User: The chosen site on the 50S ribosomal protein L18 of Auxenochlorella protothecoides poses a mixed problem. Its strands offer aromatic and greasy side chains, while the loops at the edge carry lysines, an arginine and a glutamate. A binder must cover the oily part and still satisfy the charges. These are the two starting sequences, the second a nanobody, both numbered sequentially from the first residue shown rather than by an antibody scheme.
Target: MAGLQKVRPYQLQLFFSNKYAYAQIWKVSGDKHTVAAAASTIEKGLQEGLESTSDKGACARVAQTLAERAQAAGIDTVSWQRKPRQRFHGKVAALVTGLKEAGIKMM
Starting nanobody: EVQLVESGGGLVQAGGSLRLSCAASGSVSNINAMGWYRQAPGKQRVVVASILSDGGTDYSNSVKGRFTISRDNAKNTVYLQMNSLKPEDTAVYYCWLHKESNEFYWGQGTQVTVSS

Co-folded model of the target and the binder:
Amino acid sequence: MAGLQKVRPYQLQLFFSNKYAYAQIWKVSGDKHTVAAAASTIEKGLQEGLESTSDKGACARVAQTLAERAQAAGIDTVSWQRKPRQRFHGKVAALVTGLKEAGIKMM
Amino acid sequence: EVQLVESGGGLVQAGGSLRLSCAASGSVSNINAMGWYRQAPGKQRVVVASILSDGGTDYSNSVKGRFTISRDNAKNTVYLQMNSLKPEDTAVYYCWLHKESNEFYWGQGTQVTVSS
Repeated sequence: MAGLQKVRPYQLQLFFSNKYAYAQIWKVSGDKHTVAAAASTIEKGLQEGLESTSDKGACARVAQTLAERAQAAGIDTVSWQRKPRQRFHGKVAALVTGLKEAGIKMM
Repeated sequence: EVQLVESGGGLVQAGGSLRLSCAASGSVSNINAMGWYRQAPGKQRVVVASILSDGGTDYSNSVKGRFTISRDNAKNTVYLQMNSLKPEDTAVYYCWLHKESNEFYWGQGTQVTVSS
């Protein structure tokens, strides 16, 4: 039984569309996963005051909100792996940096 | 608690069409949005399409003009009509649902394979 090695159950997942930015923290247990916290500019409450729901500013808003929700759910550390075709600039950088600045530890 | 069941995947020749369905059951009141994302082998997950409770839609650039998302509110079912399919559309397609209470639900996926 694998009780001697901690599994890192929280994984950050980032998605972008033409209009919206999405960020989710998945809780992974075995071959199942569920969304433990999420934020997206598809939420009307996150759109107020934004010039765009899909630019770097929108990503910063998503990051702040996701951090607050994650912390409220007792999540302070997530794993995030940059995919081979995902570059660390622009929207991705704004979102990841925003999470770090709000106190979410990245492993 | 919400369960999502995807269907409609399969093997299709390039240029063909498929229609995916995702039925939501359980505690399905107060839905904010439903949508689809896909993941090809070795690729990152990409949001494909979304539809809000007010009917607003959004698409990724790669599918805009070819895919249409729609919803049957009476059945709590979202559809993805995929036309002019390309080998690049080959992926597992996952349904998702977001409630106004910030609960997020995720399906198990349906395989779409587009042969050249």
How does the nanobody meet that problem?

Reply: All the structures and binding outcomes discussed here are computed by models; none has been measured. In the modelled complex, the binder's CDR3 lays Phe104 on the target's Gln24, Val35 and Ala38, and framework residues Arg45 and Trp106 cover the target's Trp26. CDR2 handles the polar edge: the binder's Asp54 forms a salt bridge with the target's Lys44, and Asp58 hydrogen-bonds to Ser17 and to the backbone of Lys19.

User: The first candidate is p.Asn32Thr + p.Leu52Pro + p.Asp54Glu + p.Phe104Gln. What is at stake?

Reply: Asn32, in CDR1, only grazes the target's Ile42 and Glu43. Leu52 packs against Tyr20 and Ile42, while Asp54 and Phe104 make the contacts just described. Predicted affinity is lower, and the best design so far stands. The model cannot settle on a pose, so no new contacts can be read. Polar Gln104 may suit the greasy Val35 and Ala38 poorly, but the four mutations are not separated.

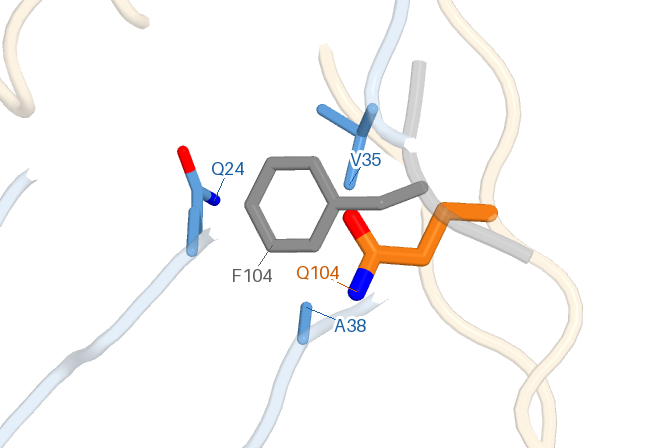
p.Phe104Gln, with the old side chain gray, the new one orange, and the target's Gln24, Val35 and Ala38 blue. Each close-up shows one of several predicted models, with close polar atoms joined by dashes; only those that persist from model to model count as bonds in the text.

User: Next is p.Asp58Ile + p.His98Asp, from the same design.

Reply: Asp58 also rests on the target's Lys19 and Tyr20, and His98, in CDR3, packs on Glu43. The pair is strongly disfavored by the calculation, and is dropped. The variant's placement is again uncertain. A likely factor is that isoleucine's side chain cannot form the hydrogen bonds that Asp58 made, though Asp98 could share the blame.

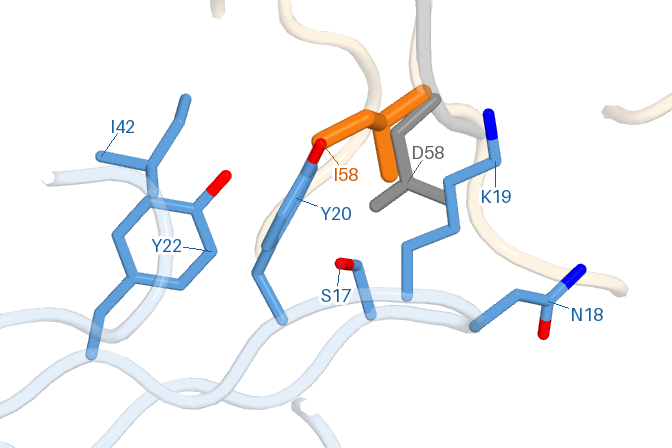
p.Asp58Ile laid onto the earlier design's pose, beside the target's Ser17, Asn18, Lys19, Tyr20, Tyr22 and Ile42.

User: What about p.Asn32Trp + p.Asp54Leu + p.Asp58Glu + p.Tyr59Val?

Reply: This touches both CDR2 aspartates, the lightly engaged Asn32, and Tyr59, whose backbone hydrogen-bonds to the target's Asn18. The candidate is predicted to bind worse, so nothing is carried forward. No reliable pose emerges. Leu54 has no charge to offer Lys44, which may contribute, but the calculation does not say which mutation matters most.

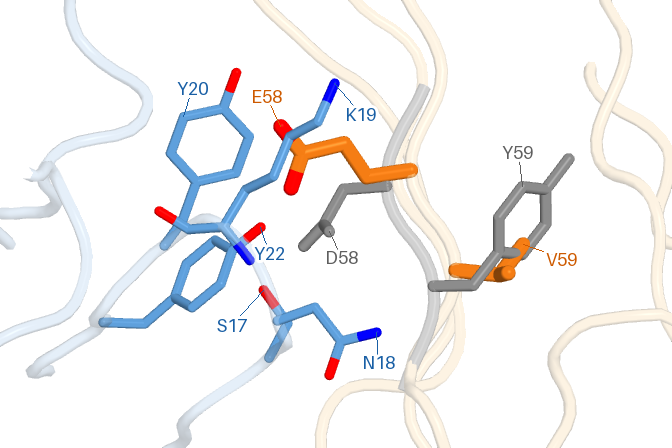
p.Asp58Glu and p.Tyr59Val laid onto the earlier design's pose, near the target's Ser17, Asn18, Lys19, Tyr20 and Tyr22.

User: Now a single mutation, p.Leu52Met, where leucine sits on Tyr20 and Ile42.

Reply: The calculation neither favors nor disfavors it, and Leu52 stays. Met52 packs on the same two target residues, as might be expected when one flexible, greasy side chain replaces another. Small contacts elsewhere, from Gln44 to the target's Gln86 and from Phe104 to Gln24, fade without a visible effect on the prediction.

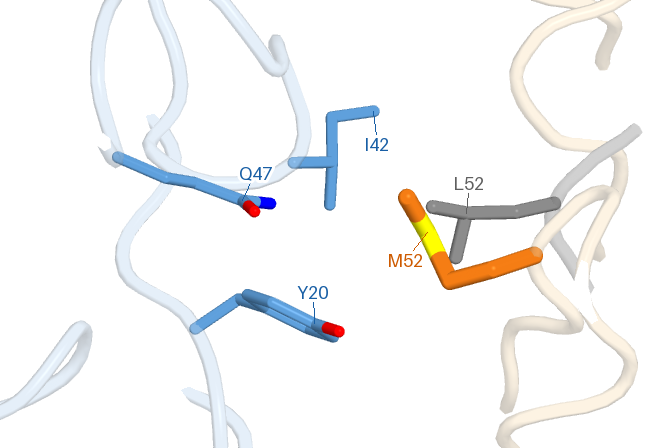
p.Leu52Met beside the target's Tyr20, Ile42 and Gln47.

User: And p.Leu52Thr at that same spot?

Reply: This one is expected to help a great deal, and Thr52 is carried forward. It still packs on Ile42 but gives up Tyr20. Meanwhile His98 gains a hydrogen bond to Glu43, and Asn102 gains contacts with Ala37 and the backbone of Ala38. Perhaps the smaller side chain lets CDR3 settle closer, though the contacts alone do not prove it.

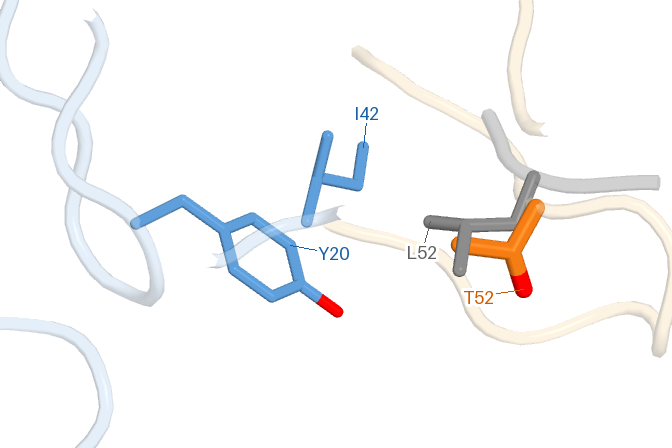
p.Leu52Thr beside the target's Tyr20 and Ile42.

User: With Thr52 in place, the next candidate is p.Asn102Leu + p.Phe104Thr.

Reply: Asn102 now hydrogen-bonds through its side chain to the backbones of the target's Ala36 and Ala38, and packs on Ala37 and Arg69. Its own backbone also bonds to that of Ala38. Phe104 covers Gln24 and Val35. Predicted affinity is much lower, so both originals stay. The model gives no dependable pose, and the contacts cannot show which mutation is responsible.

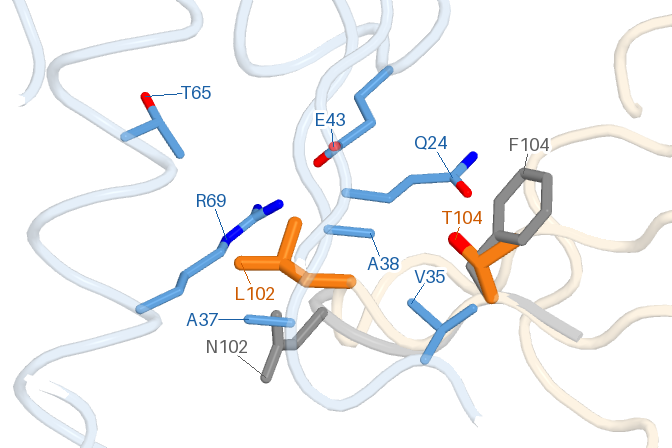
p.Asn102Leu and p.Phe104Thr laid onto the earlier design's pose, near the target's Gln24, Val35, Ala37, Ala38, Glu43, Thr65 and Arg69.

User: The same two positions change again in p.Asn102Gly + p.Phe104Val. Glycine has no side chain to replace those hydrogen bonds.

Reply: Even so, the pair is favored by the calculation, and both mutations join the best design so far. Gly102 makes only slight contact with Ala38, Glu43 and Arg69, while Val104 packs on Val35 and Ala38. His98 now reaches Ser40 and Ile42, and Trp106 hydrogen-bonds to Gln24. A compact, greasy valine plausibly suits this patch, but its effect is not isolated from glycine's.

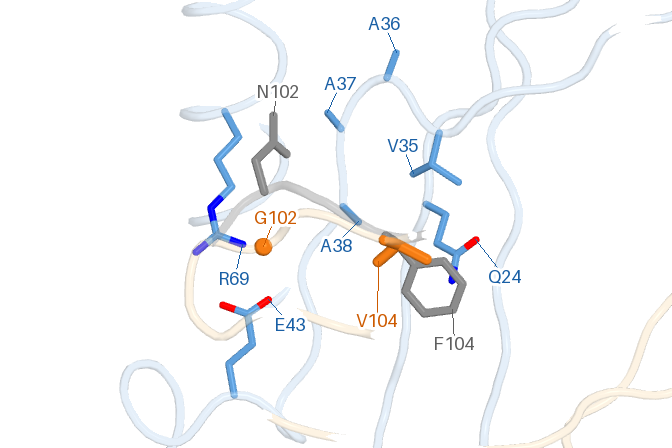
p.Asn102Gly and p.Phe104Val among the target's Gln24, Val35, Ala36, Ala37, Ala38, Glu43 and Arg69.

User: From there, p.Ser50Ile + p.Val104Ile makes two side chains bulkier. Ser50 only brushes Tyr20, Tyr22 and Ile42.

Reply: The candidate is predicted to bind far worse, and is set aside. Ile50 does pack on Tyr22, but Ile104 keeps only Ala38, Val47 loses Ser17 and Tyr22, and the salt bridge from Asp54 to Lys44 disappears. The added bulk may disturb the fit; which isoleucine does so is unresolved.

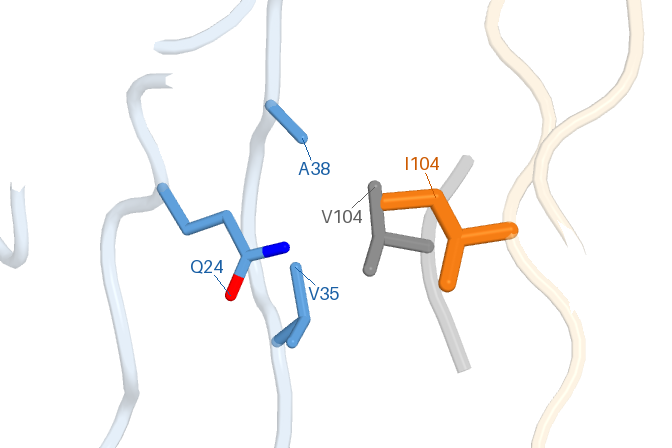
p.Val104Ile beside the target's Gln24, Val35 and Ala38.

User: Then p.Asn32Leu + p.Gly56Ser. What do those positions do now?

Reply: Asn32 now hydrogen-bonds through its side chain to the backbone of Ile42, and Gly56, in CDR2, has no steady contact. Predicted affinity is essentially unchanged, so neither mutation is kept. Leu32 packs on Ile42 and Glu43, and Ser56 hydrogen-bonds to Lys19, while His98 loses Ser40. Greasy contact may simply stand in for the lost hydrogen bond at position 32.

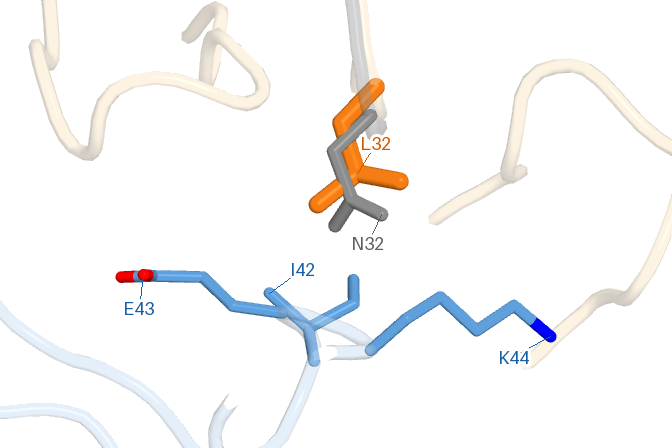
p.Asn32Leu beside the target's Ile42, Glu43 and Lys44.

User: Position 32 also changes in p.Asn32Asp + p.Asp58Ser, this time to an acid.

Reply: Asp58 still holds Ser17 and the backbone of Lys19, and packs on Lys19 and Tyr20. Together the mutations are expected to hurt badly, so both are rejected. Asp32 barely meets Glu43 and Lys44. Ser58 bonds to Ser17 and Asn18 but no longer to the Lys19 backbone, and Asn61 loses its bond to Asn18. Removing the negative charge beside Lys19 is one plausible cost, with Asp32 as a possible second culprit.

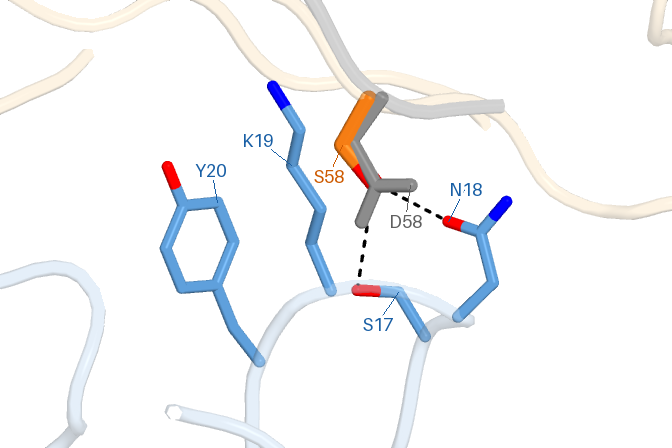
p.Asp58Ser beside the target's Ser17, Asn18, Lys19 and Tyr20.

User: Does p.Asn32Leu alone behave any differently from the pair with Ser56?

Reply: No: by itself it leaves the predicted affinity about where it was, and Asn32 remains for now. Leu32 again trades the hydrogen bond for packing on Ile42 and Glu43, and His98 again loses Ser40. The exchange looks neutral.

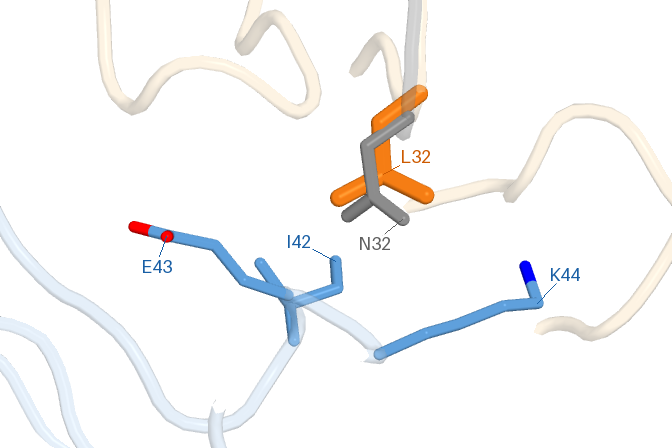
p.Asn32Leu, tested alone, beside the target's Ile42, Glu43 and Lys44.

User: And p.Gly56Ser alone, starting from a glycine without steady contact?

Reply: There is no meaningful change in the prediction here either, so Gly56 stays. Ser56 does hydrogen-bond to Lys19. That bond may add little because a polar group at a loop edge can bond to water instead.

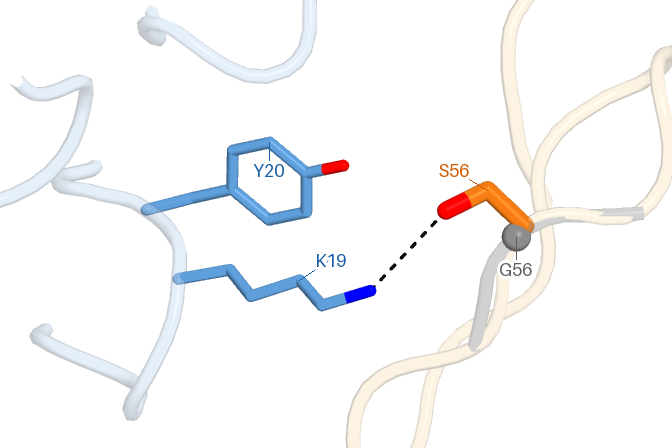
p.Gly56Ser beside the target's Lys19 and Tyr20.

User: A larger candidate follows: p.Asn32Leu + p.Trp96Ser + p.His98Ile + p.Ser101Thr.

Reply: Three of these lie in CDR3. Trp96 packs on Tyr22; His98 packs on Ser40, Ile42 and Glu43 and hydrogen-bonds to Glu43; Ser101 just reaches Arg69. The set is predicted to bind better, and all four mutations are carried forward. Ser96 makes no steady contact, but Ile98 now packs on Tyr22, and Val104 adds Gln24. One greasy side chain may be taking over from another on that tyrosine. Leu32 alone was neutral, so the gain probably depends on the others, which are not separated.

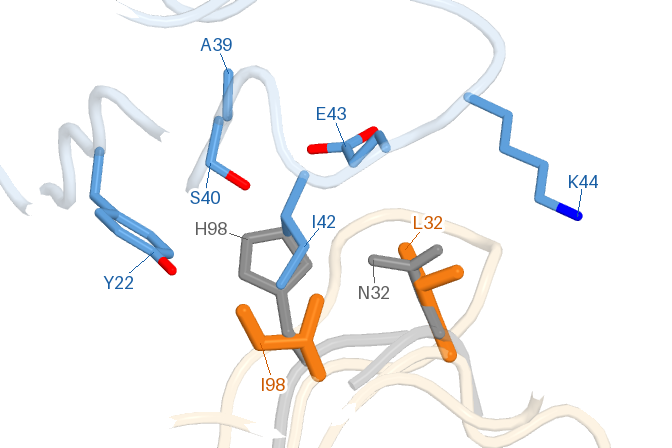
p.Asn32Leu and p.His98Ile among the target's Tyr22, Ala39, Ser40, Ile42, Glu43 and Lys44.

User: On that design, what of p.Thr57Ile + p.Gly102Asn?

Reply: Thr57 contributes a backbone hydrogen bond to Lys19, and Gly102 makes only light contacts. The calculation sees no real difference, so neither is adopted. Ile57 keeps the bond, as a backbone contact can survive a side-chain swap. Asn102 packs on Arg69, while Val104 loses Gln24 and Ala38.

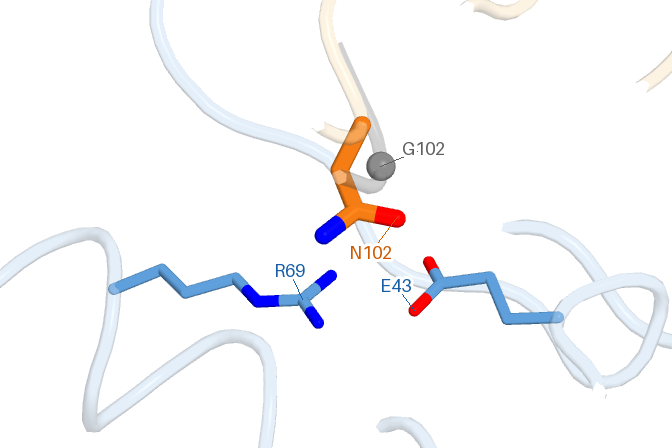
p.Gly102Asn beside the target's Glu43 and Arg69.

User: Now p.Asp58Asn by itself, a change of nearly equal size.

Reply: Asp58 bonds to Ser17 and the Lys19 backbone, and packs on Lys19. Losing it is strongly disfavored by the calculation, so the aspartate stays. The model finds no trustworthy pose. Asparagine is similar in size but neutral, which suggests that the negative charge near Lys19 matters.

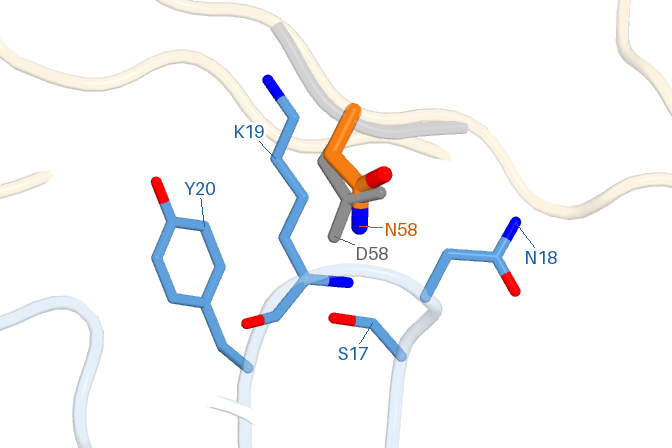
p.Asp58Asn laid onto the earlier design's pose, beside the target's Ser17, Asn18, Lys19 and Tyr20.

User: Next, p.Leu32Tyr + p.Tyr59His + p.Glu100Tyr + p.Val104Leu.

Reply: Leu32 packs on Ile42 and Glu43, Tyr59 gives its backbone bond to Asn18, Glu100 has no steady contact, and Val104 covers Gln24, Val35 and Ala38. Predicted affinity is far lower, and none of the four is retained. With the pose unresolved, the contacts offer no explanation and no single culprit.

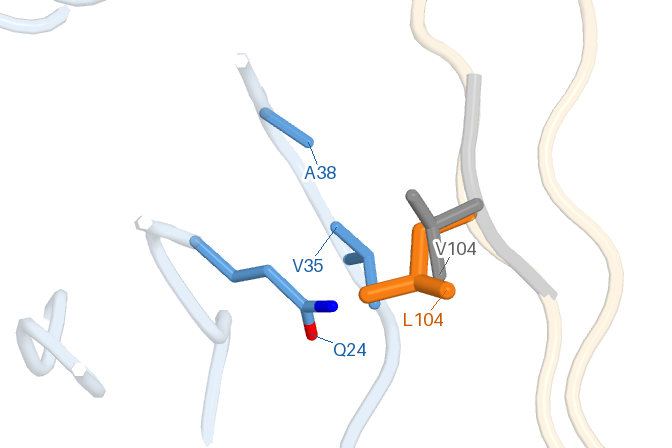
p.Val104Leu laid onto the earlier design's pose, beside the target's Gln24, Val35 and Ala38.

User: And p.Ile98Leu + p.Val104Leu, two conservative swaps?

Reply: Ile98 sits on Tyr22, and Val104 on its usual three residues. Conservative or not, the pair is predicted to bind far worse, and is refused. Leu104 keeps all three contacts, but Leu98 leaves Tyr22 and only skims Ser40, Ile42 and Glu43. Side-chain shape may matter here, though the two effects cannot be divided.

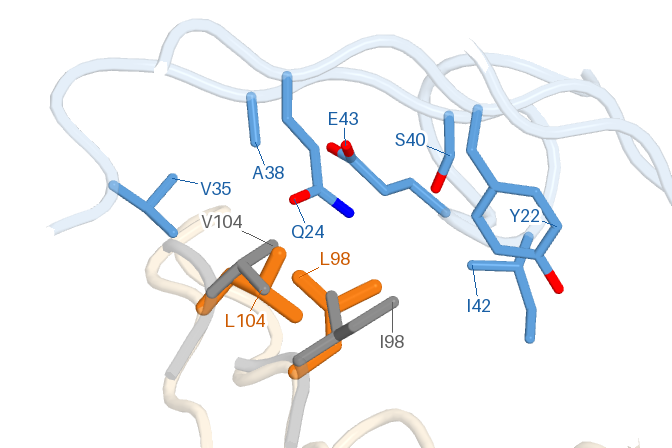
p.Ile98Leu and p.Val104Leu among the target's Tyr22, Gln24, Val35, Ala38, Ser40, Ile42 and Glu43.

User: What does p.Glu100Tyr do alone, where the glutamate has no steady contact?

Reply: It is expected neither to help nor to hurt, so Glu100 remains. Tyr100 finds no steady contact either, which fits the flat result.

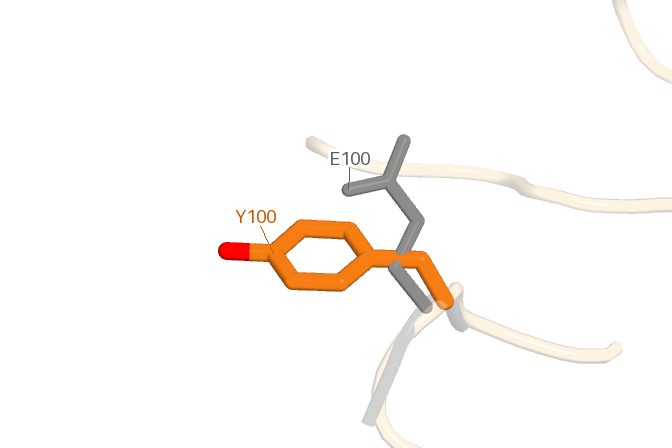
p.Glu100Tyr, with no target residue close enough to be drawn.

User: Which design finishes as the overall best?

Reply: It is the one carrying Leu32, Thr52, Ser96, Ile98, Thr101, Gly102 and Val104, with a predicted affinity far higher than the start's.
Final nanobody: EVQLVESGGGLVQAGGSLRLSCAASGSVSNILAMGWYRQAPGKQRVVVASITSDGGTDYSNSVKGRFTISRDNAKNTVYLQMNSLKPEDTAVYYCSLIKETGEVYWGQGTQVTVSS

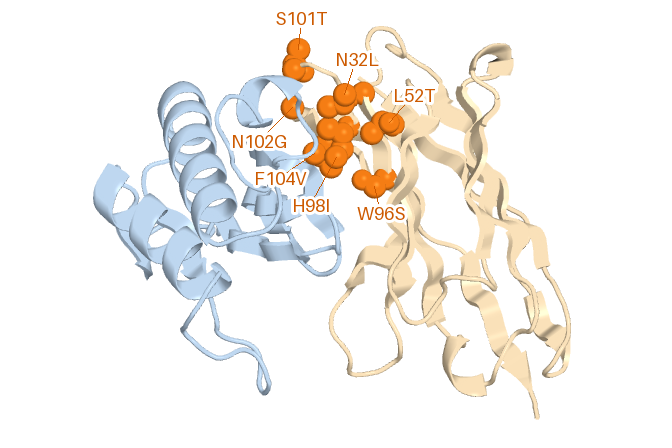
The whole final complex, with the target pale blue, the binder pale orange, and the side chains that differ from the start as orange spheres.

User: So what does this target want from a binder?

Reply: The predictions most clearly favor aspartate at 58, facing Ser17 and Lys19. Asparagine alone is expected to hurt badly, and isoleucine, glutamate and serine all appear in losing combinations. Keeping Asp54 opposite Lys44 also looks sensible, though its replacements were never tested alone.

At 52, facing Ile42, threonine is strongly favored over leucine, while methionine brings no gain. The patch of Gln24, Val35 and Ala38 seems to want a compact greasy side chain at 104. Valine is in the best design, whereas glutamine, threonine, isoleucine and leucine came only in losing combinations, so their individual costs are unknown. Isoleucine at 98, against Tyr22, is supported in the same limited way.

Some positions are forgiving: leucine replaces asparagine at 32 without predicted loss, and the changes tried alone at 56 and 100 matter little. In the framework, Tyr37, Arg45 and Trp106 cover Phe15, with Trp106 also on Trp26; they were never varied, so keeping them is the cautious choice. Above all, the predictions advise against giving up the charge at 58, and against assuming that extra bulk or one more hydrogen bond will improve binding.